Scientist: The target is an HPr domain-containing protein from Bacteria candidate phyla: MIREKITILNENGLHALPASRFVRLAEKFKSDVTIAKDDVEVSGKSIMGILTLACEKGSKVVLTTSGDDEEKAMNALRKILEGQD

The starting nanobody, numbered sequentially along its chain, is: QVQLVESGGGMVQPGGSLRLSCAASGFTSRILFMSWVRRAPGKGPEWVSTISMKNGKTSYADSVKGRFTISRDNAKNTLYLQMNSLKPEDTALYYCTALARPPGGGSEIANEYWGQGTQVTVSS

The two are predicted to dock like this:
Amino acid sequence: MIREKITILNENGLHALPASRFVRLAEKFKSDVTIAKDDVEVSGKSIMGILTLACEKGSKVVLTTSGDDEEKAMNALRKILEGQD
Amino acid sequence: QVQLVESGGGMVQPGGSLRLSCAASGFTSRILFMSWVRRAPGKGPEWVSTISMKNGKTSYADSVKGRFTISRDNAKNTLYLQMNSLKPEDTALYYCTALARPPGGGSEIANEYWGQGTQVTVSS
């Protein structure tokens, strides 16, 4: 299990297109993926959970990946949150 | 269980105003965030606005900032979306959503609830 605090640097936060990209990429990994904001945690594979969490640029979130490919998942998903996709 | 029922949709001219309501029932004290999400014809869901039940903080998509206002009436367990200066691009099915604490507490993943949506149509 890998757990990281990440400040969202993507100009659009996790809205619309970045949210869709995040979920599509997360679904490709076998690991469980969760993202938390203000102690509210949602599945990183749920487009509705991500959208409803309403992460804007500058939001501080906790990304958690757990599974055989957890390191690859963390590295790839961090890039989306930090605007490096 | 949380149940969400939207109302207040309809047809309106460009530049007009409309107020959406969302009645929440069931275990509403567990709700942490409420949001409006819309789906235009042939498109995926688009986040519109969110309000925190803890501190009342609001956030808006850039496309609606300055035109839409999210609010709540805790006594009536009702969420509102005041939509002003409506544009044809705002035409969509508008959903009320909620993220709620699971029973048992702790760090469990929040439960996601959705209404059936209310249609807003902006055309001349």
């Amino acid at each position: 299990m890998i757990r990281e605090k990440i400040t969202i640097l993507n100009e659009n936060g996790l809205h619309a297109l970045p949210a869709s990209r995040f979920v599509r990429l997360a679904e490709k990994f076998k690991s469980d993926v969760t993202i938390a904001k203000d102690d509210v945690e949602v599945s990183g594979k749920s487009i509705m959970g991500i959208l409803t969490l309403a992460c804007e640029k500058g939001s501080k979130v906790v990304l958690t990946t757990s599974g055989d490919d957890e390191e690859k998942a963390m590295n790839a998903l961090r890039k989306i949150l930090e605007g490096q996709d | 269980q949380v149940q969400l029922v939207e109302s207040g949709g309809g047809m309106v001219q460009p530049g007009g105003s409309l107020r959406l309501s969302c009645a929440a029932s069931g275990f509403t004290s567990r709700i942490l965030f409420m949001s409006w999400v819309r789906r235009a014809p042939g498109k995926g869901p688009e986040w519109v606005s969110t309000i925190s039940m803890k501190n009342g903080k609001t956030s808006y998509a850039d496309s609606v900032k300055g035109r839409f206002t999210i609010s709540r009436d805790n006594a009536k367990n009702t969420l509102y979306l005041q939509m002003n200066s409506l544009k044809p691009e705002d035409t969509a099915l508008y959903y009320c959503t909620a993220l709620a604490r699971p029973p048992g507490g702790g760090s469990e993943i929040a439960n996601e609830y959705w209404g059936q949506g209310t249609q807003v149509t902006v055309s001349s």

Colleague: The structures and binding effects we discuss are all computed predictions, not experimental measurements.

Scientist: What do E108R and E112P in the binder's CDR3 do?

Colleague: Predicted binding is stronger, so both carry forward. E112 hydrogen-bonds to target S46 and the G49 backbone. Proline gives up those bonds, stays against G49 and adds contact with M48. Position 108 goes from no steady contact to grazing target E41. Binder V37, E46 and W47 also gain contacts with target M48, A16 and H15, respectively. Nonpolar packing around M48 may help, but neither mutation is tested alone.

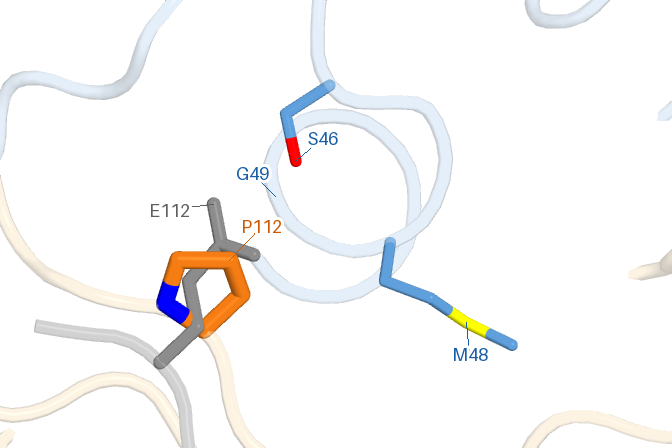
E112P beside target S46, M48 and G49, with the old side chain gray, the new one orange and target residues blue. Only one of the repeated predictions is pictured each time, with dashes for its possible hydrogen bonds; the text follows the consensus of the predictions, so the two can differ.

Scientist: What about adding S35K, A98Q and I109H?

Colleague: Predicted binding becomes much weaker. In the best design so far, S35 in CDR1 hydrogen-bonds to the backbone of target T52, A98 grazes that residue, and I109 rests against target T34, E41 and V42. The mutant has no reliable placement, so crowding around T52 by the longer side chains is only an inference.

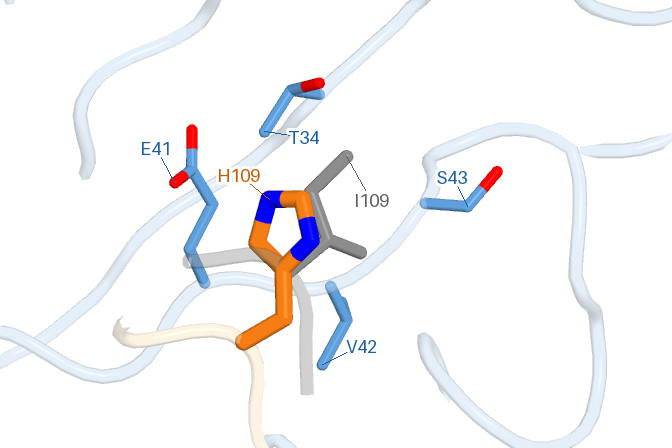
I109H with target T34, E41, V42 and S43.

Scientist: And S59H in CDR2 with R108H?

Colleague: The pair is predicted to bind much more weakly. S59 only brushes target A54 and E56, whereas H59 packs against E56, and position 108 still grazes E41. However, binder S35 loses its packing on target T52, and V37 on M48 and L51. The added contact may come at the expense of the fit against that target helix.

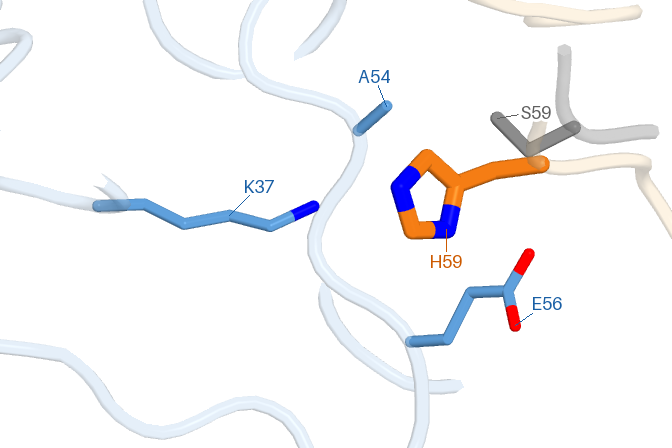
S59H near target K37, A54 and E56.

Scientist: How do L99F and A110S in CDR3 fare?

Colleague: They give much weaker predicted binding. L99 normally lies against target V42, T52 and L53, while A110 makes a backbone-to-backbone hydrogen bond with target E41. A rigid aromatic ring may fit poorly where leucine sits, though the mutant's contacts are too uncertain to tell.

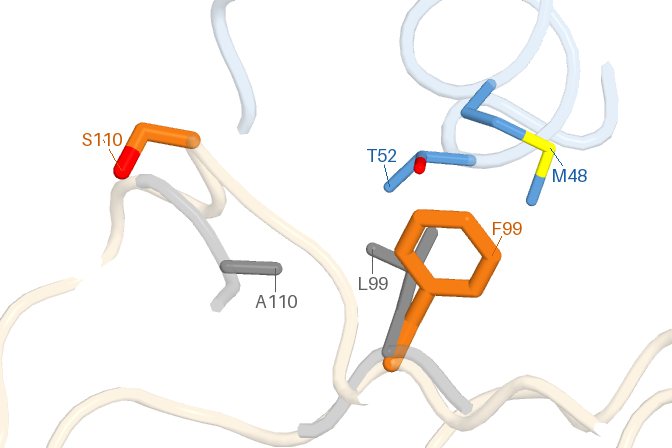
L99F and A110S with target M48 and T52.

Scientist: What happens with F33L, G106S and P112A?

Colleague: Predicted binding is much stronger, making this the best design so far. In CDR1, F33 touches target V40, whereas L33 meets T52 and L53 on the helix. A112 keeps the M48 contact without G49, and position 106 has no steady contact before or after. Binder T50 and R101 gain hydrogen bonds to the backbones of target T52 and D39, and binder Y95 reaches M48. The smaller side chains at 33 and 112 may let the surfaces settle together, although the contributions cannot be separated.

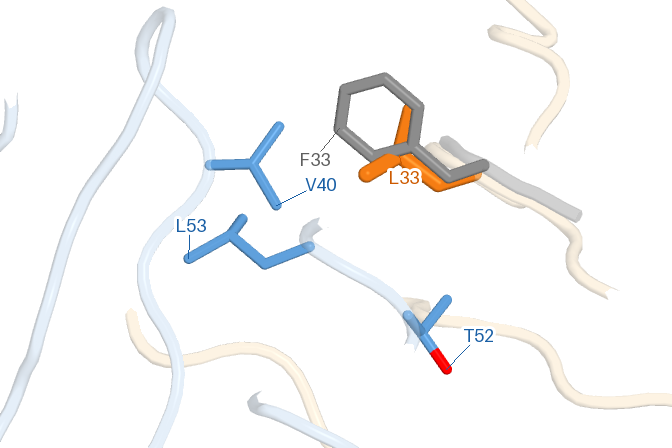
F33L beside target V40, T52 and L53.

Scientist: From that design, what do R108Y and A112S do?

Colleague: They weaken predicted binding. Y108 grazes target E41 just as arginine does. S112 trades packing on target M48 for a hydrogen bond to S46, and binder R101 loses its bond to D39. Since E112 also bonds to S46, this suggests that nonpolar contact serves position 112 better.

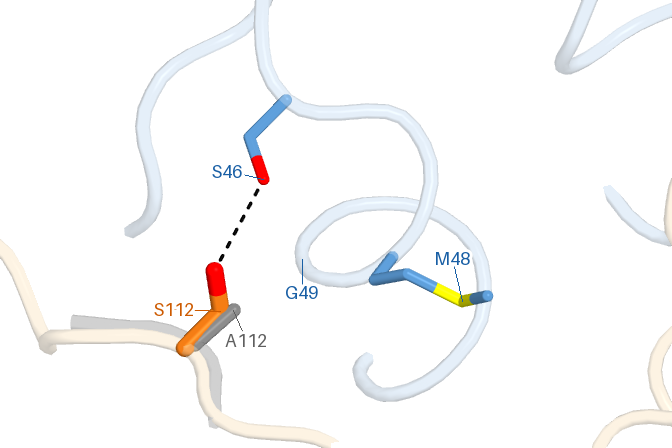
A112S with target S46, M48 and G49.

Scientist: Suppose the mutations are K57R, G105S and I109P.

Colleague: Then predicted binding is far weaker, with no dependable pose. Neither K57 nor G105 steadily touches the target, while I109 covers T34, E41 and V42 on its strands. Proline could reduce that packing and distort the backbone beside binder A110.

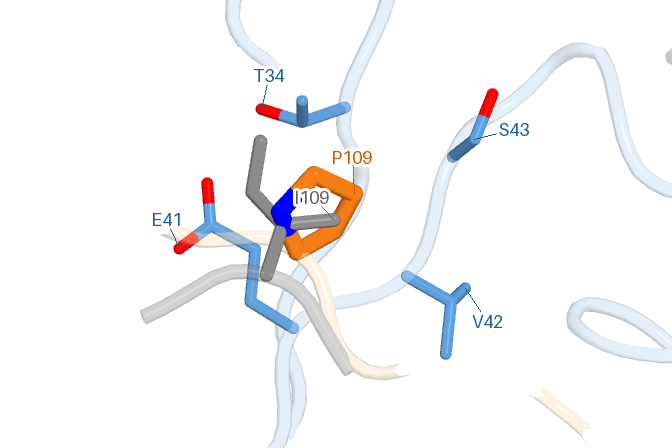
I109P near target T34, E41, V42 and S43.

Scientist: How about L32K, S35H and I109L?

Colleague: Modelled binding is much weaker, and the binder shifts. Position 32 leaves target V40 and merely brushes E56. H35 lies on target L51 instead of bonding to T52, and L109 exchanges isoleucine's strand contacts for a glancing one with D38. Binder W47 and A112 gain contacts, but L33, V37 and P45 lose some with the helix. Even leucine does not preserve the role of I109 here, though the accompanying mutations may be responsible.

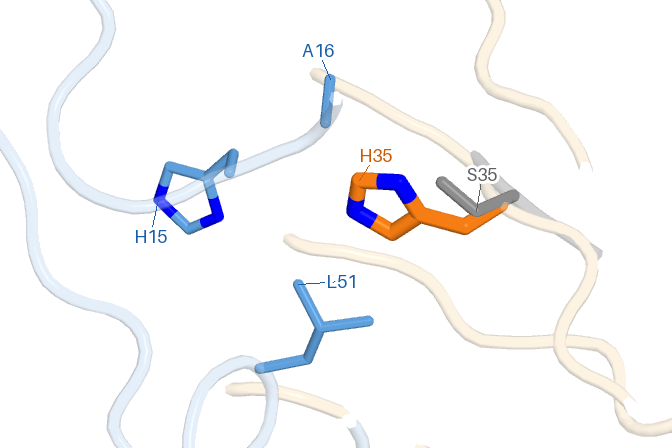
S35H with target H15, A16 and L51.

Scientist: What comes of L33Q, G104S and A112D?

Colleague: Much weaker predicted binding, and the mutant cannot be placed reliably. G104 has no steady contact to lose, but L33 packs against target T52 and L53, and A112 against M48. An amide and a carboxylate probably suit those largely nonpolar surfaces poorly, because burying polar groups costs them their bonds to water.

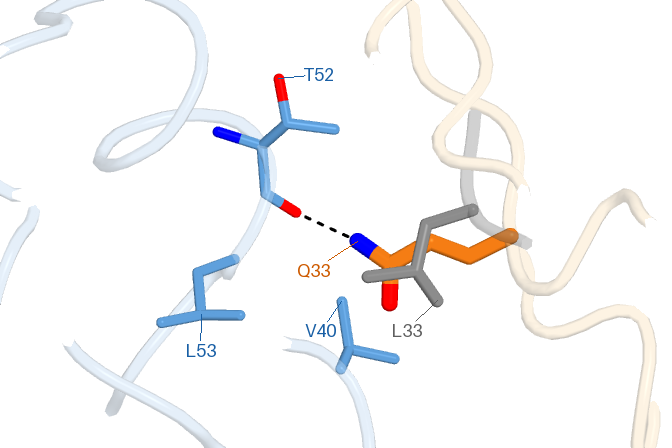
L33Q beside target V40, T52 and L53.

Scientist: And L32I, S35N and T97K together?

Colleague: Binding is expected to be far weaker. Beforehand, L32 touches target V40, and both S35 and CDR3's T97 hydrogen-bond to target T52. The new arrangement is uncertain, but a long, charged lysine and a larger amide plausibly overfill the space used by two short hydroxyl side chains.

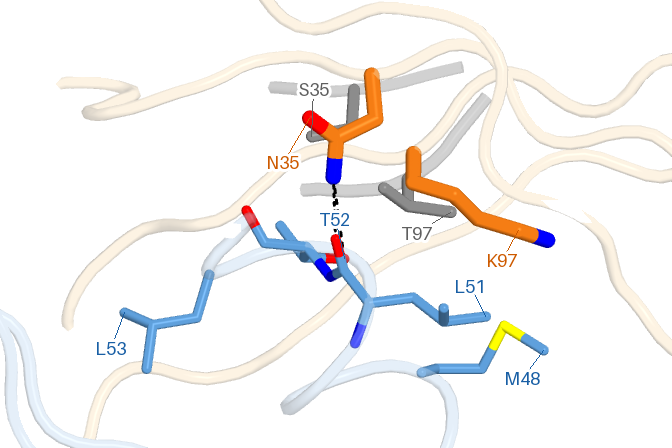
S35N and T97K with target M48, L51, T52 and L53.

Scientist: What does S35Q do alongside L99N?

Colleague: This mutant has much weaker predicted binding and no trustworthy pose. S35 and L99 both meet target T52, with L99 also covering V42. Glutamine may be too long to reproduce serine's hydrogen bond, while asparagine replaces a hydrophobic surface with a polar one.

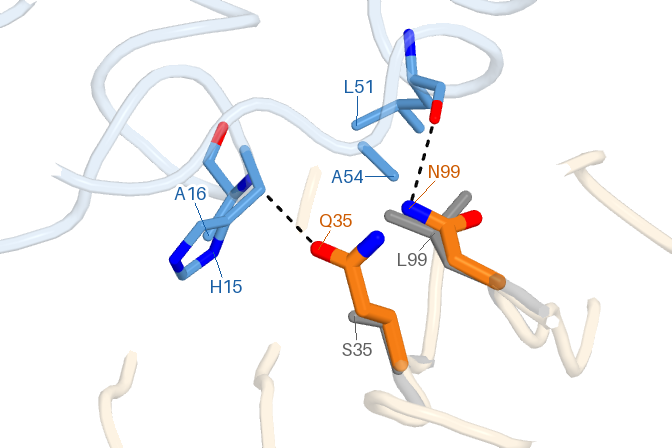
L99N and S35Q with target H15, A16, L51 and A54.

Scientist: What if T97N is paired with L99F?

Colleague: Predicted binding is again far weaker. The hydrogen bond from T97 to target T52 and the packing of L99 on V42 and T52 are at stake, and what replaces them is unresolved. Both mutants containing F99 fare badly, which hints at a shape mismatch without isolating it.

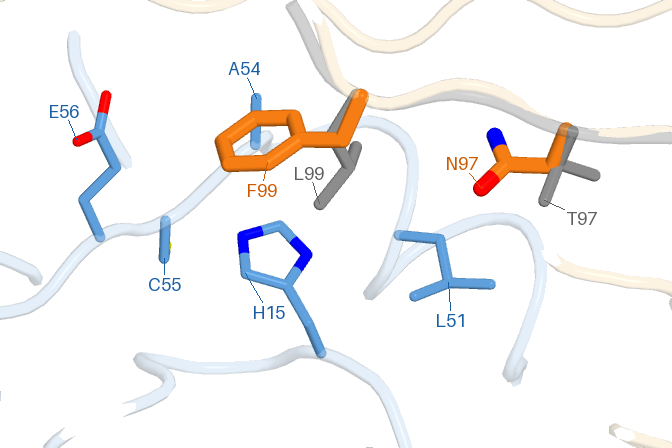
L99F and T97N with target H15, L51, A54, C55 and E56.

Scientist: How does L33I with T50F in CDR2 compare?

Colleague: It is much weaker in predicted binding. I33 keeps target L53 but swaps T52 for V40. F50 still touches target A54, yet has no hydroxyl to bond to the T52 backbone. Binder S59 gains a hydrogen bond to target E56, while binder S35, V37 and P45 lose helix contacts, apparently a poor exchange.

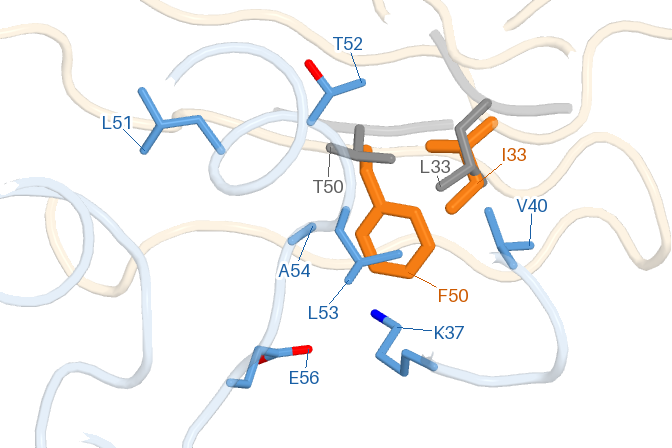
L33I and T50F among target V40, T52, L53, A54 and E56.

Scientist: What about L33Q, S35T and A112Y?

Colleague: The prediction is for much weaker binding, with no well-defined complex. L33 and S35 ordinarily meet target T52, and A112 meets M48. Threonine keeps a hydroxyl but adds a methyl group, glutamine adds polarity, and tyrosine adds considerable bulk. Any of these could spoil the fit.

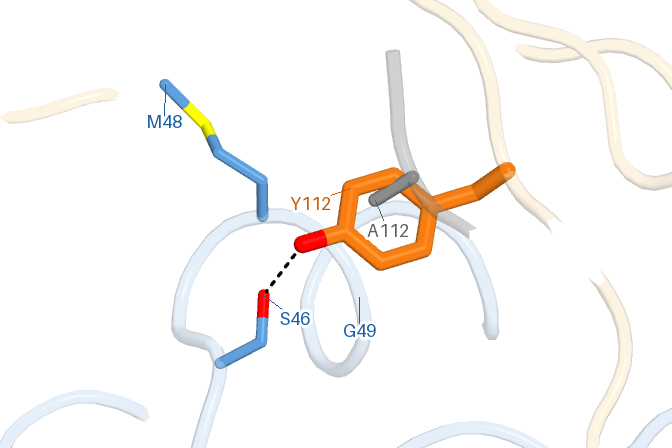
A112Y near target S46, M48 and G49.

Scientist: And N55D, I109V and A112L?

Colleague: They weaken predicted binding greatly. Position 55 has no steady contact either way. The shorter V109 keeps target E41 and V42 but loses T34. L112 still touches target M48, yet binder L33 moves from T52 to V40, S35 loses its hydrogen bond to T52, and V37 leaves L51. Extra bulk at 112 may push the binder off its seat on the helix.

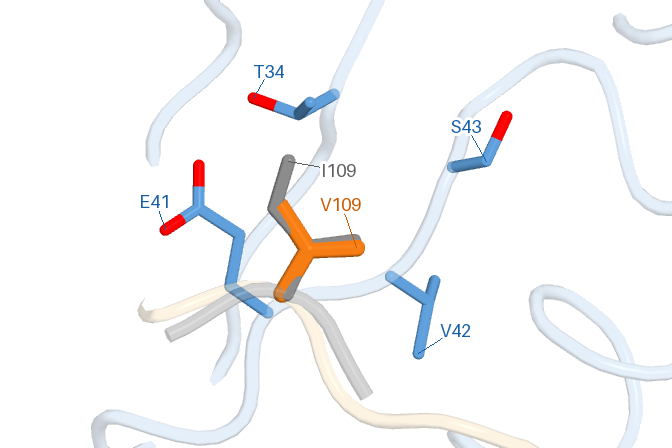
I109V with target T34, E41, V42 and S43.

Scientist: What is the effect of R108H, A110F and A112R?

Colleague: Computed binding is far weaker. In the best design so far, R108 brushes target E41, A110 bonds to its backbone, and A112 lies on M48. Two large replacements for alanine may keep CDR3 from approaching closely, but there is no reliable pose to confirm that.

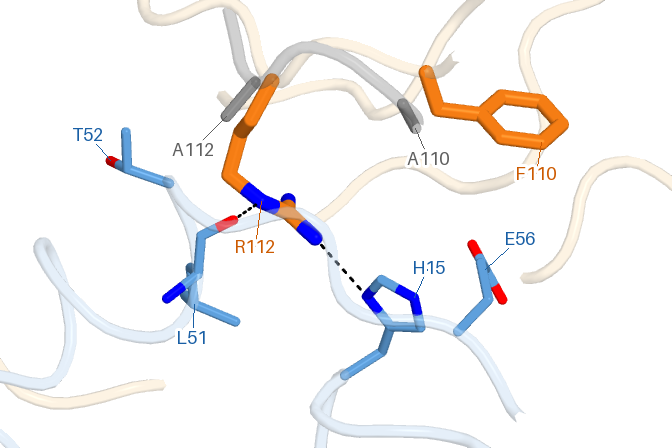
A112R and A110F with target H15, L51, T52 and E56.

Scientist: How do I109A and A110H turn out?

Colleague: Predicted binding is much weaker. A109 only grazes target E41, losing isoleucine's packing across T34, E41 and V42. H110 keeps the backbone bond to E41, adds another hydrogen bond there and touches V40. Binder L33 also reaches V40, but L32 leaves it, and L33 and T50 lose their contacts with target T52. The gains apparently cannot cover those losses.

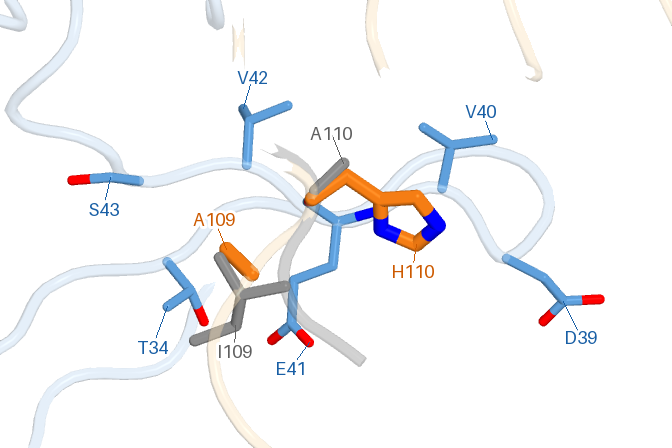
A110H and I109A beside target T34, V40, E41 and V42.

Scientist: Which design is best overall?

Colleague: The one carrying F33L, G106S, E108R and E112A relative to the start, with much stronger predicted binding: QVQLVESGGGMVQPGGSLRLSCAASGFTSRILLMSWVRRAPGKGPEWVSTISMKNGKTSYADSVKGRFTISRDNAKNTLYLQMNSLKPEDTALYYCTALARPPGGSSRIANAYWGQGTQVTVSS

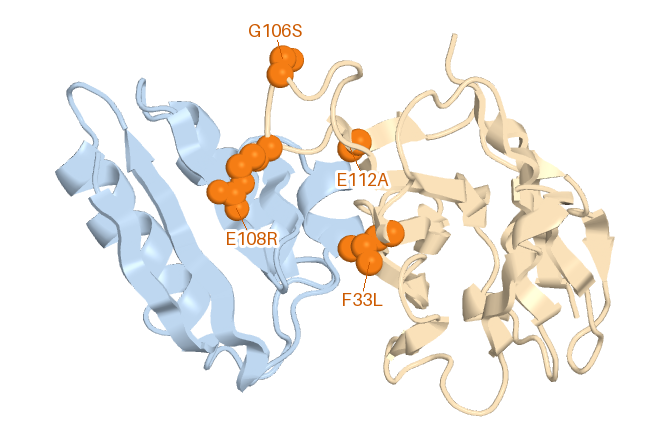
The whole final complex, with the target pale blue, the binder pale orange and side chains that differ from the start as orange spheres.

Scientist: So what does this target want from a binder?

Colleague: The predictions favor a close, largely hydrophobic fit against target I47 through L53. Binder L33 and L99 provide it alongside framework V37, P45, W47, Y95 and W114, with a small nonpolar residue at 112 beside target M48. Short hydroxyl side chains at binder 35, 50 and 97 supply hydrogen bonds to target T52. Along the target's strands, the favored arrangement has binder L32 on V40, I109 across T34, E41 and V42, and A110 paired with the E41 backbone.

Because the mutations come in combinations, individual preferences remain inferences. Still, the predictions argue against enlarging 35, 50, 97 or 110, putting bulk or charge at 112, making 33 or 99 polar or aromatic, or replacing I109. A new hydrogen bond does not appear worth disturbing the packing around target M48 and T52.